Substitutions in an antibody Fv directed at a Kocuria BON domain-containing protein

The target, a BON domain-containing protein from Kocuria, is modelled with this sequence: MTVITRTARPTATPVRDDVLRSLSARGIAVSSADVLSEGREWSVVVSGRPAALTETEVRIAVWNTVLNHTAVHGLPEPVDGVRIRLDG

The starting antibody Fv has these variable domains: VH: EVQLVESGGGLVQPGGSLRLSCATSGFTFSNYWMSWVRQAPGKGLVWIGEVNPDGSKTNYTPSLKDQFTISRDNAKNTLYLQMNSLRAEDTAVYYCTRDPVPTTPSSSDSTEYWGQGTLVTVSS VL: DIQMTQSPSSLSASVGDRVTITCRASQDVLKFLNWYQQKPGKAPKLLIYYAKKLESGVPSRFSGSGSGTDFTFTISSLQPEDIATYYCQQDLSYPYTFGQGTKLEIK

The two are predicted to dock like this:
Amino acid sequence: MTVITRTARPTATPVRDDVLRSLSARGIAVSSADVLSEGREWSVVVSGRPAALTETEVRIAVWNTVLNHTAVHGLPEPVDGVRIRLDG
Amino acid sequence: EVQLVESGGGLVQPGGSLRLSCATSGFTFSNYWMSWVRQAPGKGLVWIGEVNPDGSKTNYTPSLKDQFTISRDNAKNTLYLQMNSLRAEDTAVYYCTRDPVPTTPSSSDSTEYWGQGTLVTVSS
Amino acid sequence: DIQMTQSPSSLSASVGDRVTITCRASQDVLKFLNWYQQKPGKAPKLLIYYAKKLESGVPSRFSGSGSGTDFTFTISSLQPEDIATYYCQQDLSYPYTFGQGTKLEIK
Repeated sequence: MTVITRTARPTATPVRDDVLRSLSARGIAVSSADVLSEGREWSVVVSGRPAALTETEVRIAVWNTVLNHTAVHGLPEPVDGVRIRLDG
Repeated sequence: EVQLVESGGGLVQPGGSLRLSCATSGFTFSNYWMSWVRQAPGKGLVWIGEVNPDGSKTNYTPSLKDQFTISRDNAKNTLYLQMNSLRAEDTAVYYCTRDPVPTTPSSSDSTEYWGQGTLVTVSS
Repeated sequence: DIQMTQSPSSLSASVGDRVTITCRASQDVLKFLNWYQQKPGKAPKLLIYYAKKLESGVPSRFSGSGSGTDFTFTISSLQPEDIATYYCQQDLSYPYTFGQGTKLEIK
């Protein structure tokens, strides 16, 4: 956790941890998740998924999980983007 | 400065094959997904496919999958498009692109880049 | 495949005009919608991603809106250098399909 650059990680956020936990419970492995601009932008790299889920279904699951947990934490929607790469 | 330079285009007979190259510089090539897109003269853009940073995964437009193969050589910072069984409708300018999202966090380099394209003409 | 349909196919406008182009997806693409500009003889350039987020270095006169199936691209005050063909593209579902393009000319 290198903290000096402007985009080095914000301190660990409960929202990010909950998102990763929820995705892991669904069998979706995440190798990287960046939460930028106080939650206004997300960048998520998926490294593994259940064979039953298509790549589109994984993108939708990640997107919904991000939106659901930001809402649960009382945070605004990510208005600057949720970028999702499927590396696995 | 980020540069993507396509090469290998030219005139080819129907049924022929051609390999296009995209030479890259100015960024850490092995951190980025790379893609190919084509545009027939006077027509719109058609996404061909993409390859992940280490070259182990490719995704294609399904109708092109049996005809085209995308690969990369990270030691040479070069992306490739192998085209087989070429037909007249494959005549197009072929562009390589860099996906804006790197596999490792970077504060500054989230820009999508395109090369200037290389023309492939399939004609008898 | 998700089909992307742009309207209009072409338009002419005067410098300073507000220009609006629409894009309709055949299926819900959430906010995974990009807008590209292609000037004659040049490669396309990404202007907007995630329906409304401007790419770095893109002038603020360009904007995007919408979600689901209906999307809008706007130039708030047309400039001479905005002569181009504009394309929408969805990137939710493979293959990442483009609209047919909208050719913008200046009167």

Binder residues carry the prefix H: (heavy chain) or L: (light chain), target residues have none, and numbering is sequential along each chain. The site combines a helical face bearing E55, T56, R59, I60 and W63 with a loop and strand running from V79 to D87. The light chain covers most of the helical face and the loop, while the heavy chain lies along R83, R85 and D87 and reaches D34 on another strand. All structures and changes in binding reported here are predicted, not measured.

The first mutant combines D to Q at position H:99 with Y to F at position L:96, and the pair greatly reduces predicted affinity. Originally, H:D99 forms a salt bridge with R85 and L:Y96 hydrogen-bonds to R59. The substitutions remove the charge and hydroxyl involved, but the mutant cannot be placed reliably, and neither can be blamed alone. The starting sequence remains the working design.

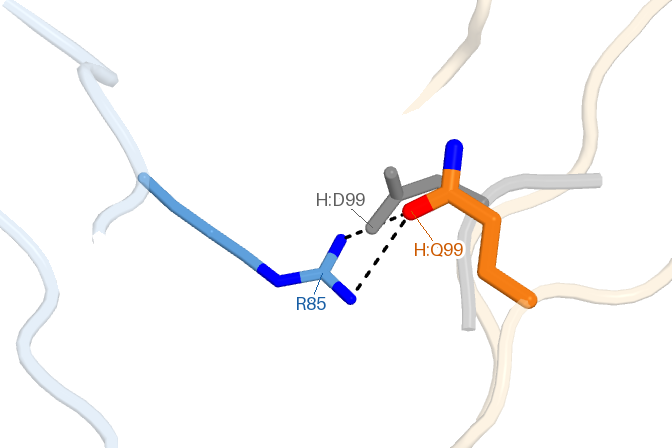
D to Q at position H:99 beside R85, with the old side chain gray, the new one orange and target residues blue. Dashes in these pictures mark polar contacts in a single prediction; the text goes by what most predictions agree on, which may be fewer bonds.

In this binder, D to W at position H:99 with Y to L at position L:94 sharply reduces predicted binding. Tryptophan cannot keep the salt bridge to R85, nor leucine the hydrogen bond from L:Y94 to R59. With no dependable model of the complex, these remain only possible causes. Neither substitution is kept.

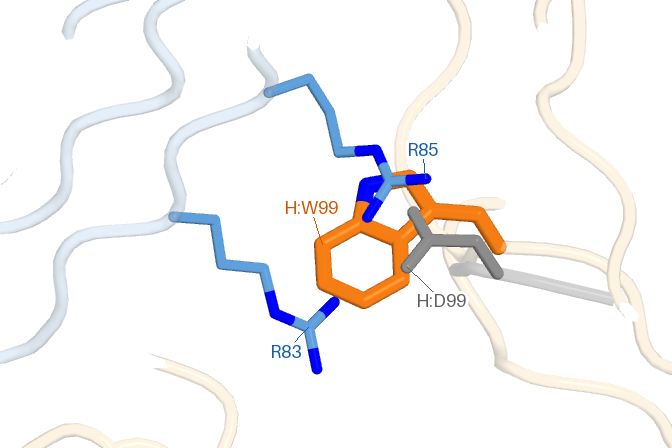
D to W at position H:99, with R83 and R85.

P to H at position H:105 is a predicted regression from the working design. The proline rests against D34, whereas the mutant's placement is uncertain. Proline restricts the backbone and may help shape the third heavy-chain loop, and it stays.

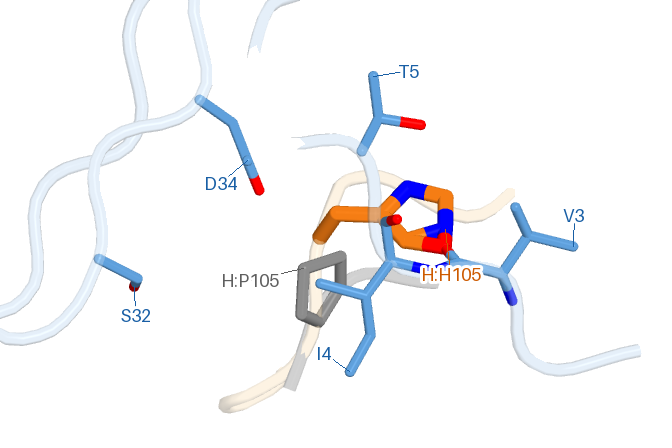
P to H at position H:105, with I4, S32 and D34.

With D to L at position H:99, the binder is expected to bind about as before. Leucine makes no lasting target contact, and the binder shifts, losing the salt bridges from both H:D99 and H:E50 to R85. New contacts may compensate: H:P102 meets S43 and V45, and H:W33 replaces H:N52 in hydrogen-bonding to D87. The aspartate thus appears dispensable, although the working design retains it.

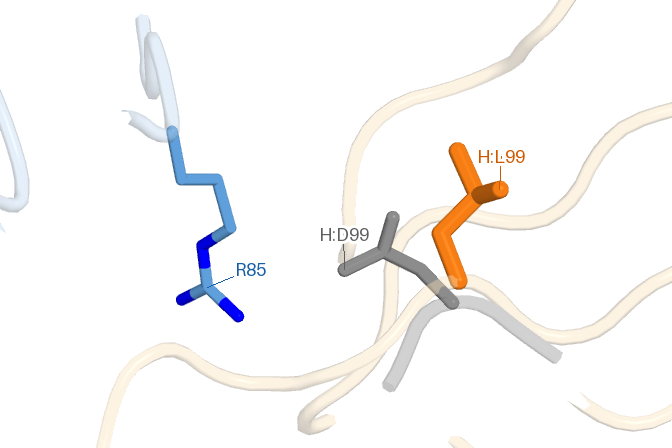
D to L at position H:99, with R85.

Y to G at position L:49, together with Y to F at position L:96, far outperforms the working design in predicted binding. Framework position L:49 gives up its packing against R83, and L:F96 only grazes R59 where the tyrosine made a hydrogen bond. Meanwhile L:K31 gains a salt bridge to E77, and L:Y50 settles against D80, which loses its salt bridge to L:K53. Because L:F96 also appeared in the first mutant, its effect may depend on context, or removing the L:49 ring may let the light chain seat better. Both substitutions are carried forward.

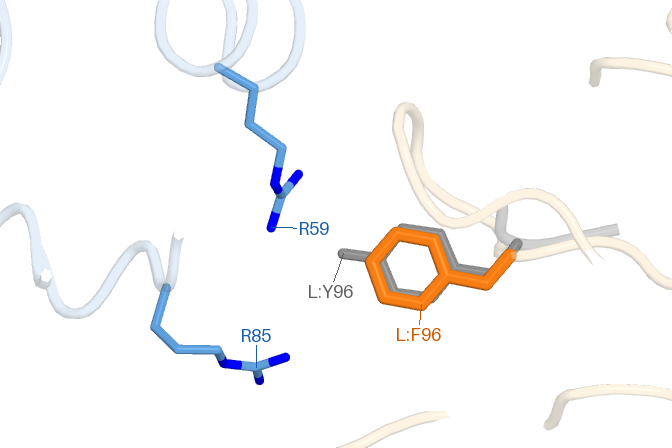
Y to F at position L:96, with R59 and R85.

Introduced into the working design, Y to F at position L:50 and Y to R at position L:94 produce a large loss in computed binding. L:F50 still lies against the loop at V79 and D80 but cannot hydrogen-bond to W63. L:R94 pairs with E55, yet trades a hydrogen bond to R59 for a positive charge near both R59 and R85, a plausible source of repulsion. The L:K31 bridge to E77 also disappears, and the mutant is set aside.

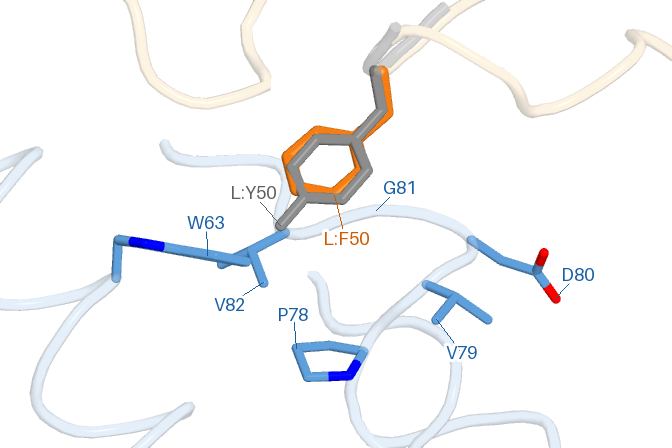
Y to F at position L:50, with W63 and P78 through V82.

The N to E substitution at position H:59 enhances predicted affinity. The asparagine has no stable target contact, and the glutamate sits near the like-charged E55. Elsewhere H:K57 gains packing against G88, while L:L92 loses its packing and backbone hydrogen bond with R59. These contacts do not explain the gain. H:E59 joins the working design.

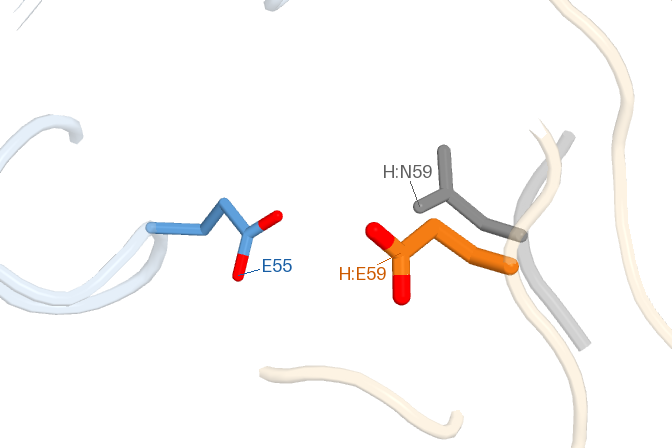
N to E at position H:59, with E55.

In this binder, P to W at position H:100 with T to F at position H:103 reduces modelled binding. Tryptophan contacts R83 as the proline did, and phenylalanine presses against D34 and V45 where threonine only skimmed the surface. However, H:V101 loses R85 and L:Y50 loses D80, suggesting that the added bulk disturbs existing packing. The pair is dropped.

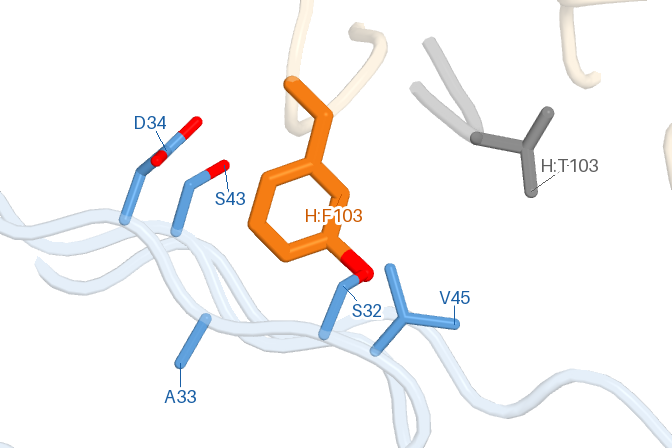
T to F at position H:103, with S32, D34 and V45, the old binder being overlaid on the new pose.

W to D at position H:33 with F to K at position L:32 is a large predicted regression. H:W33 normally covers V45, R85 and D87, and L:F32 lies against W63 and I84. No reliable complex emerges for the mutant. Replacing two aromatic surfaces with charges probably costs packing, though their separate shares are unknown. Both rings are retained.

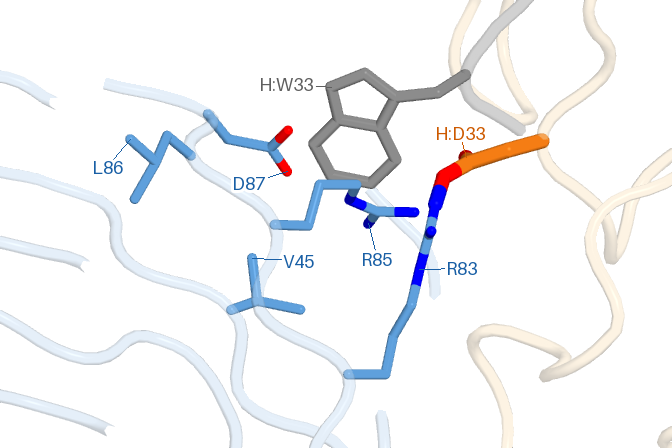
W to D at position H:33, with V45, R85, L86 and D87.

With F to M at position L:32 and Y to W at position L:94, the binder is predicted to hold the target much as before. Methionine keeps contact with W63 but not I84. Tryptophan gives up the hydrogen bond to R59, packs against E55 and L86, and makes a backbone hydrogen bond with E55. L:L92 and L:S93 also gain hydrogen bonds, while H:E50 loses its bridge to R85. Large uncharged residues seem tolerated at both positions, but the working design is unchanged.

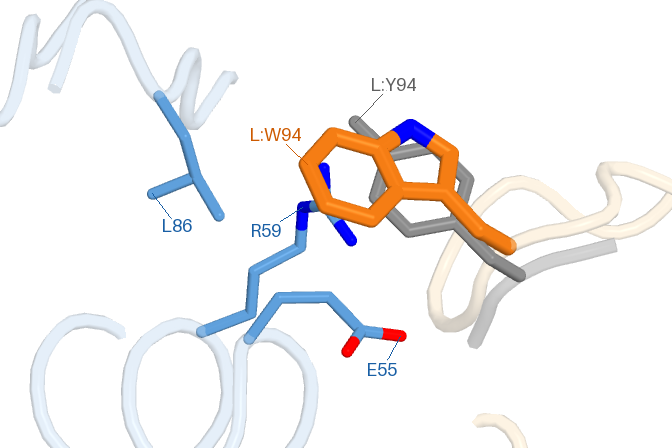
Y to W at position L:94, with E55, R59 and L86.

S to G at position H:106, paired with Y to S at position L:50, roughly matches the working design in computed binding. L:S50 loses the hydrogen bond to W63 and most of the tyrosine's packing. Possibly offsetting this, H:G106 turns a glancing contact with D34 into a backbone hydrogen bond, L:K31 meets W63, and L:K53 forms a salt bridge with E41. Neither substitution is carried forward.

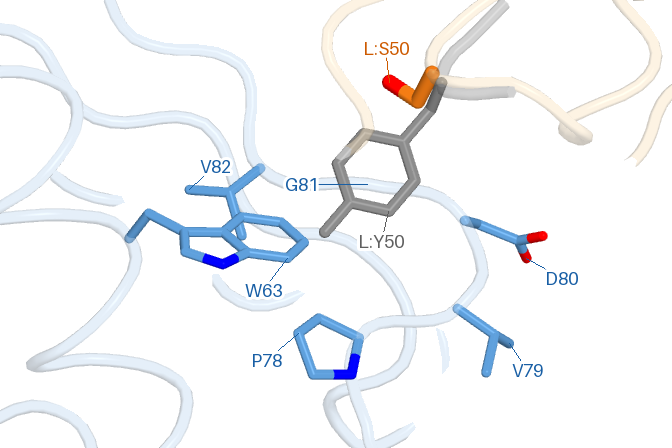
Y to S at position L:50, with W63 and P78 through V82.

Introduced into the working design, P to G at position H:100 and S to Y at position H:106 produce a loss in predicted binding. Glycine retains little of the proline's contact with R83, and tyrosine reaches I4 where serine brushed D34. Like the earlier tryptophan, glycine removes the backbone constraint at H:100, which may matter, although neither was tested alone. The mutant is discarded.

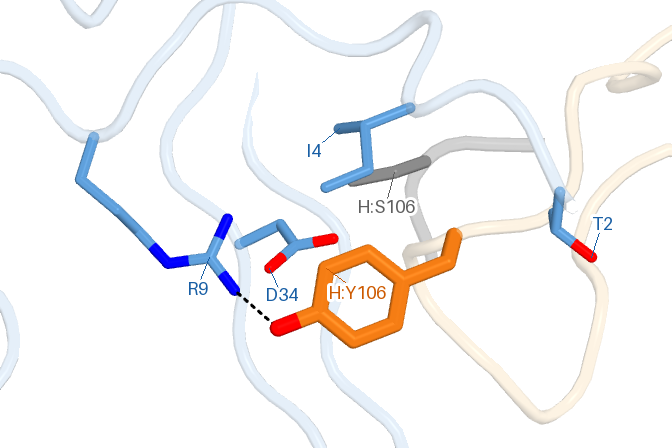
S to Y at position H:106, with T2, I4, R9 and D34.

The substitutions T to G at position H:104 and S to Y at position H:110 enhance predicted affinity. Neither original residue contacts the target consistently. H:Y110 now hydrogen-bonds to D34 and packs against L36, S43 and R83, a mixed surface suited to a ring with a polar tip, while H:G104 lightly touches S32 and D34. H:K57 gains L86, L:L92 regains its backbone hydrogen bond to R59, and H:E50 loses its bridge to R85. The tyrosine offers a plausible explanation, but its effect is not separated from the glycine's. Both enter the working design.

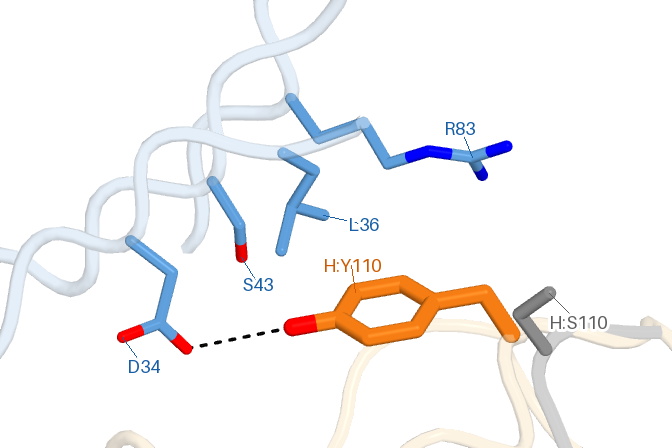
S to Y at position H:110, with D34, L36, S43 and R83.

In this binder, V to L at position H:101 with L to E at position L:30 greatly reduces expected binding. H:V101 fits against R83 and R85, and L:L30 against W63. The mutant has no trustworthy pose, so crowding by the longer leucine and loss of hydrophobic contact with W63 are only conjectures. Neither substitution is kept.

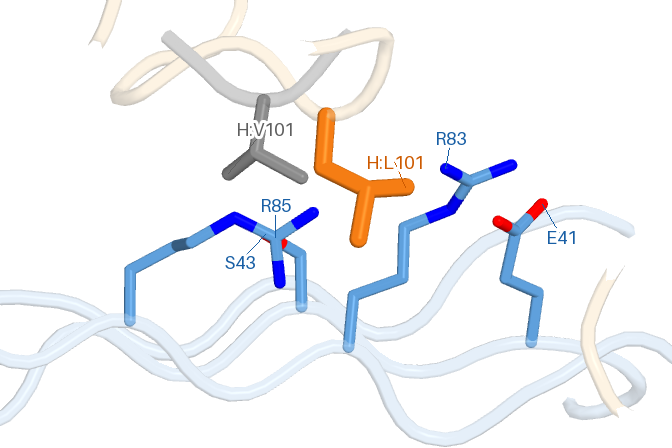
V to L at position H:101, with E41, S43, R83 and R85, the mutant being overlaid on the earlier design's pose.

V to I at position L:29 brings essentially no predicted change from the working design. Neither side chain engages the target steadily, consistent with a conservative exchange outside the contact surface. The valine stays.

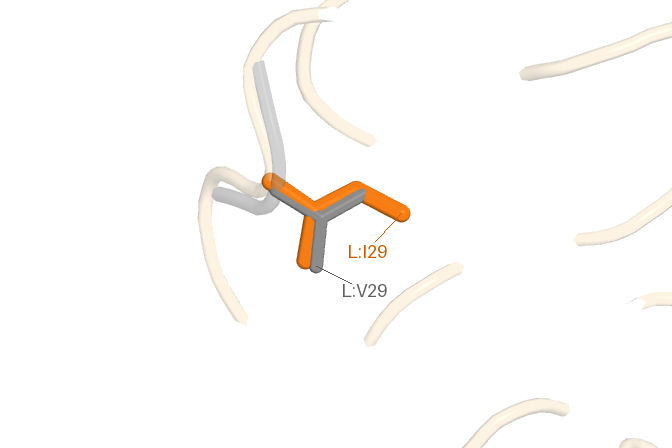
V to I at position L:29, with no target residue near enough to draw.

With K to L at position L:53, the binder is predicted to bind far more loosely. The lysine lies against D80, whereas leucine contacts E41 and the binder shifts. Despite some new packing, L:K31 loses its bridge to E77 and H:K57 leaves L86 and G88. A positive charge near this acidic patch may help orient the Fv even without a salt bridge of its own. The lysine is retained.

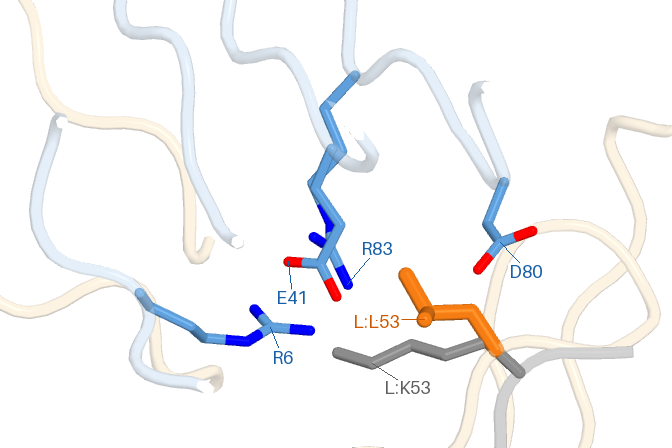
K to L at position L:53, with R6, E41, D80 and R83.

G to V at position H:104, combined with S to Y at position L:93, underperforms the working design in modelled binding. L:Y93 still touches T56 but lacks the serine's hydrogen bond to it, and L:F96 loses contact with R59. H:V104 keeps only a faint contact with S32. Either the missing bond or a branched residue restricting the loop could be responsible, and the pair is dropped.

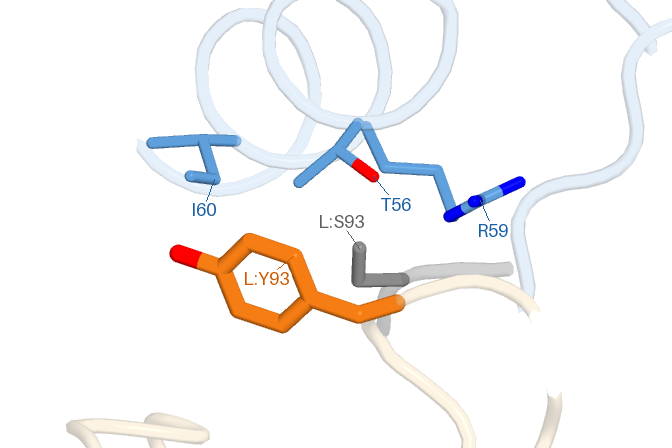
S to Y at position L:93, with T56, R59 and I60.

Introduced into the working design, W to D at position H:33 and G to S at position H:104 produce a large loss in predicted binding. H:D33 forms a salt bridge with R85 but gives up packing against V45, L86 and D87, and places its charge near D87, which loses its hydrogen bond from H:N52. H:S104 makes no persistent contact. Both mutants containing H:D33 fare very poorly, suggesting that a charge pair cannot replace the broad indole ring, though each carries a second substitution. The working design stands.

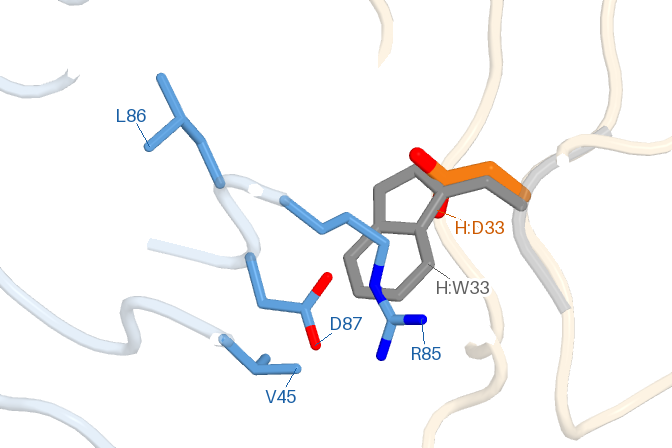
W to D at position H:33, with V45, R85, L86 and D87.

The best design overall carries H:E59, H:G104, H:Y110, L:G49 and L:F96. Its interface is modelled with confidence, and it is predicted to bind far better than the starting Fv. Its sequence is: VH: EVQLVESGGGLVQPGGSLRLSCATSGFTFSNYWMSWVRQAPGKGLVWIGEVNPDGSKTEYTPSLKDQFTISRDNAKNTLYLQMNSLRAEDTAVYYCTRDPVPTGPSSSDYTEYWGQGTLVTVSS VL: DIQMTQSPSSLSASVGDRVTITCRASQDVLKFLNWYQQKPGKAPKLLIGYAKKLESGVPSRFSGSGSGTDFTFTISSLQPEDIATYYCQQDLSYPFTFGQGTKLEIK

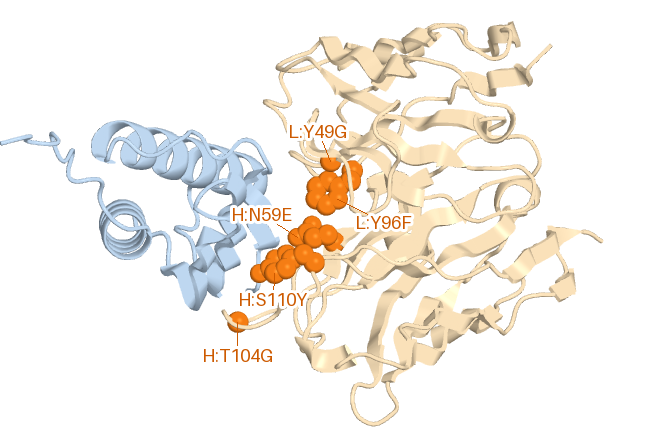
The final complex, with the target pale blue, the binder pale orange and side chains that differ from the start as orange spheres.

The predictions favor a binder that covers this charged site with broad side chains and well-placed hydrogen bonds. On the heavy chain, this means tryptophan at H:33 over V45 and R85 through D87, compact H:P100 and H:V101 against R83, proline at H:105, and tyrosine at H:110 reaching D34, accompanied by glycine at H:104. H:D99 pairs with R85, although leucine is tolerated there. On the light chain, they favor hydrophobic residues at L:30 and L:32 against W63, lysines at L:31 and L:53 near E77 and D80, serine at L:93 for T56, an aromatic residue at L:94, and L:G49 together with L:F96. L:Y50 contacts both W63 and the loop, but serine is tolerated alongside H:G106.

The predictions disfavor leucine at L:53 and histidine at H:105, each tested alone. Evidence from paired substitutions also argues against charges at H:33, L:30 and L:32, arginine at L:94 beside the target's own arginines, and added bulk at H:100 and H:103.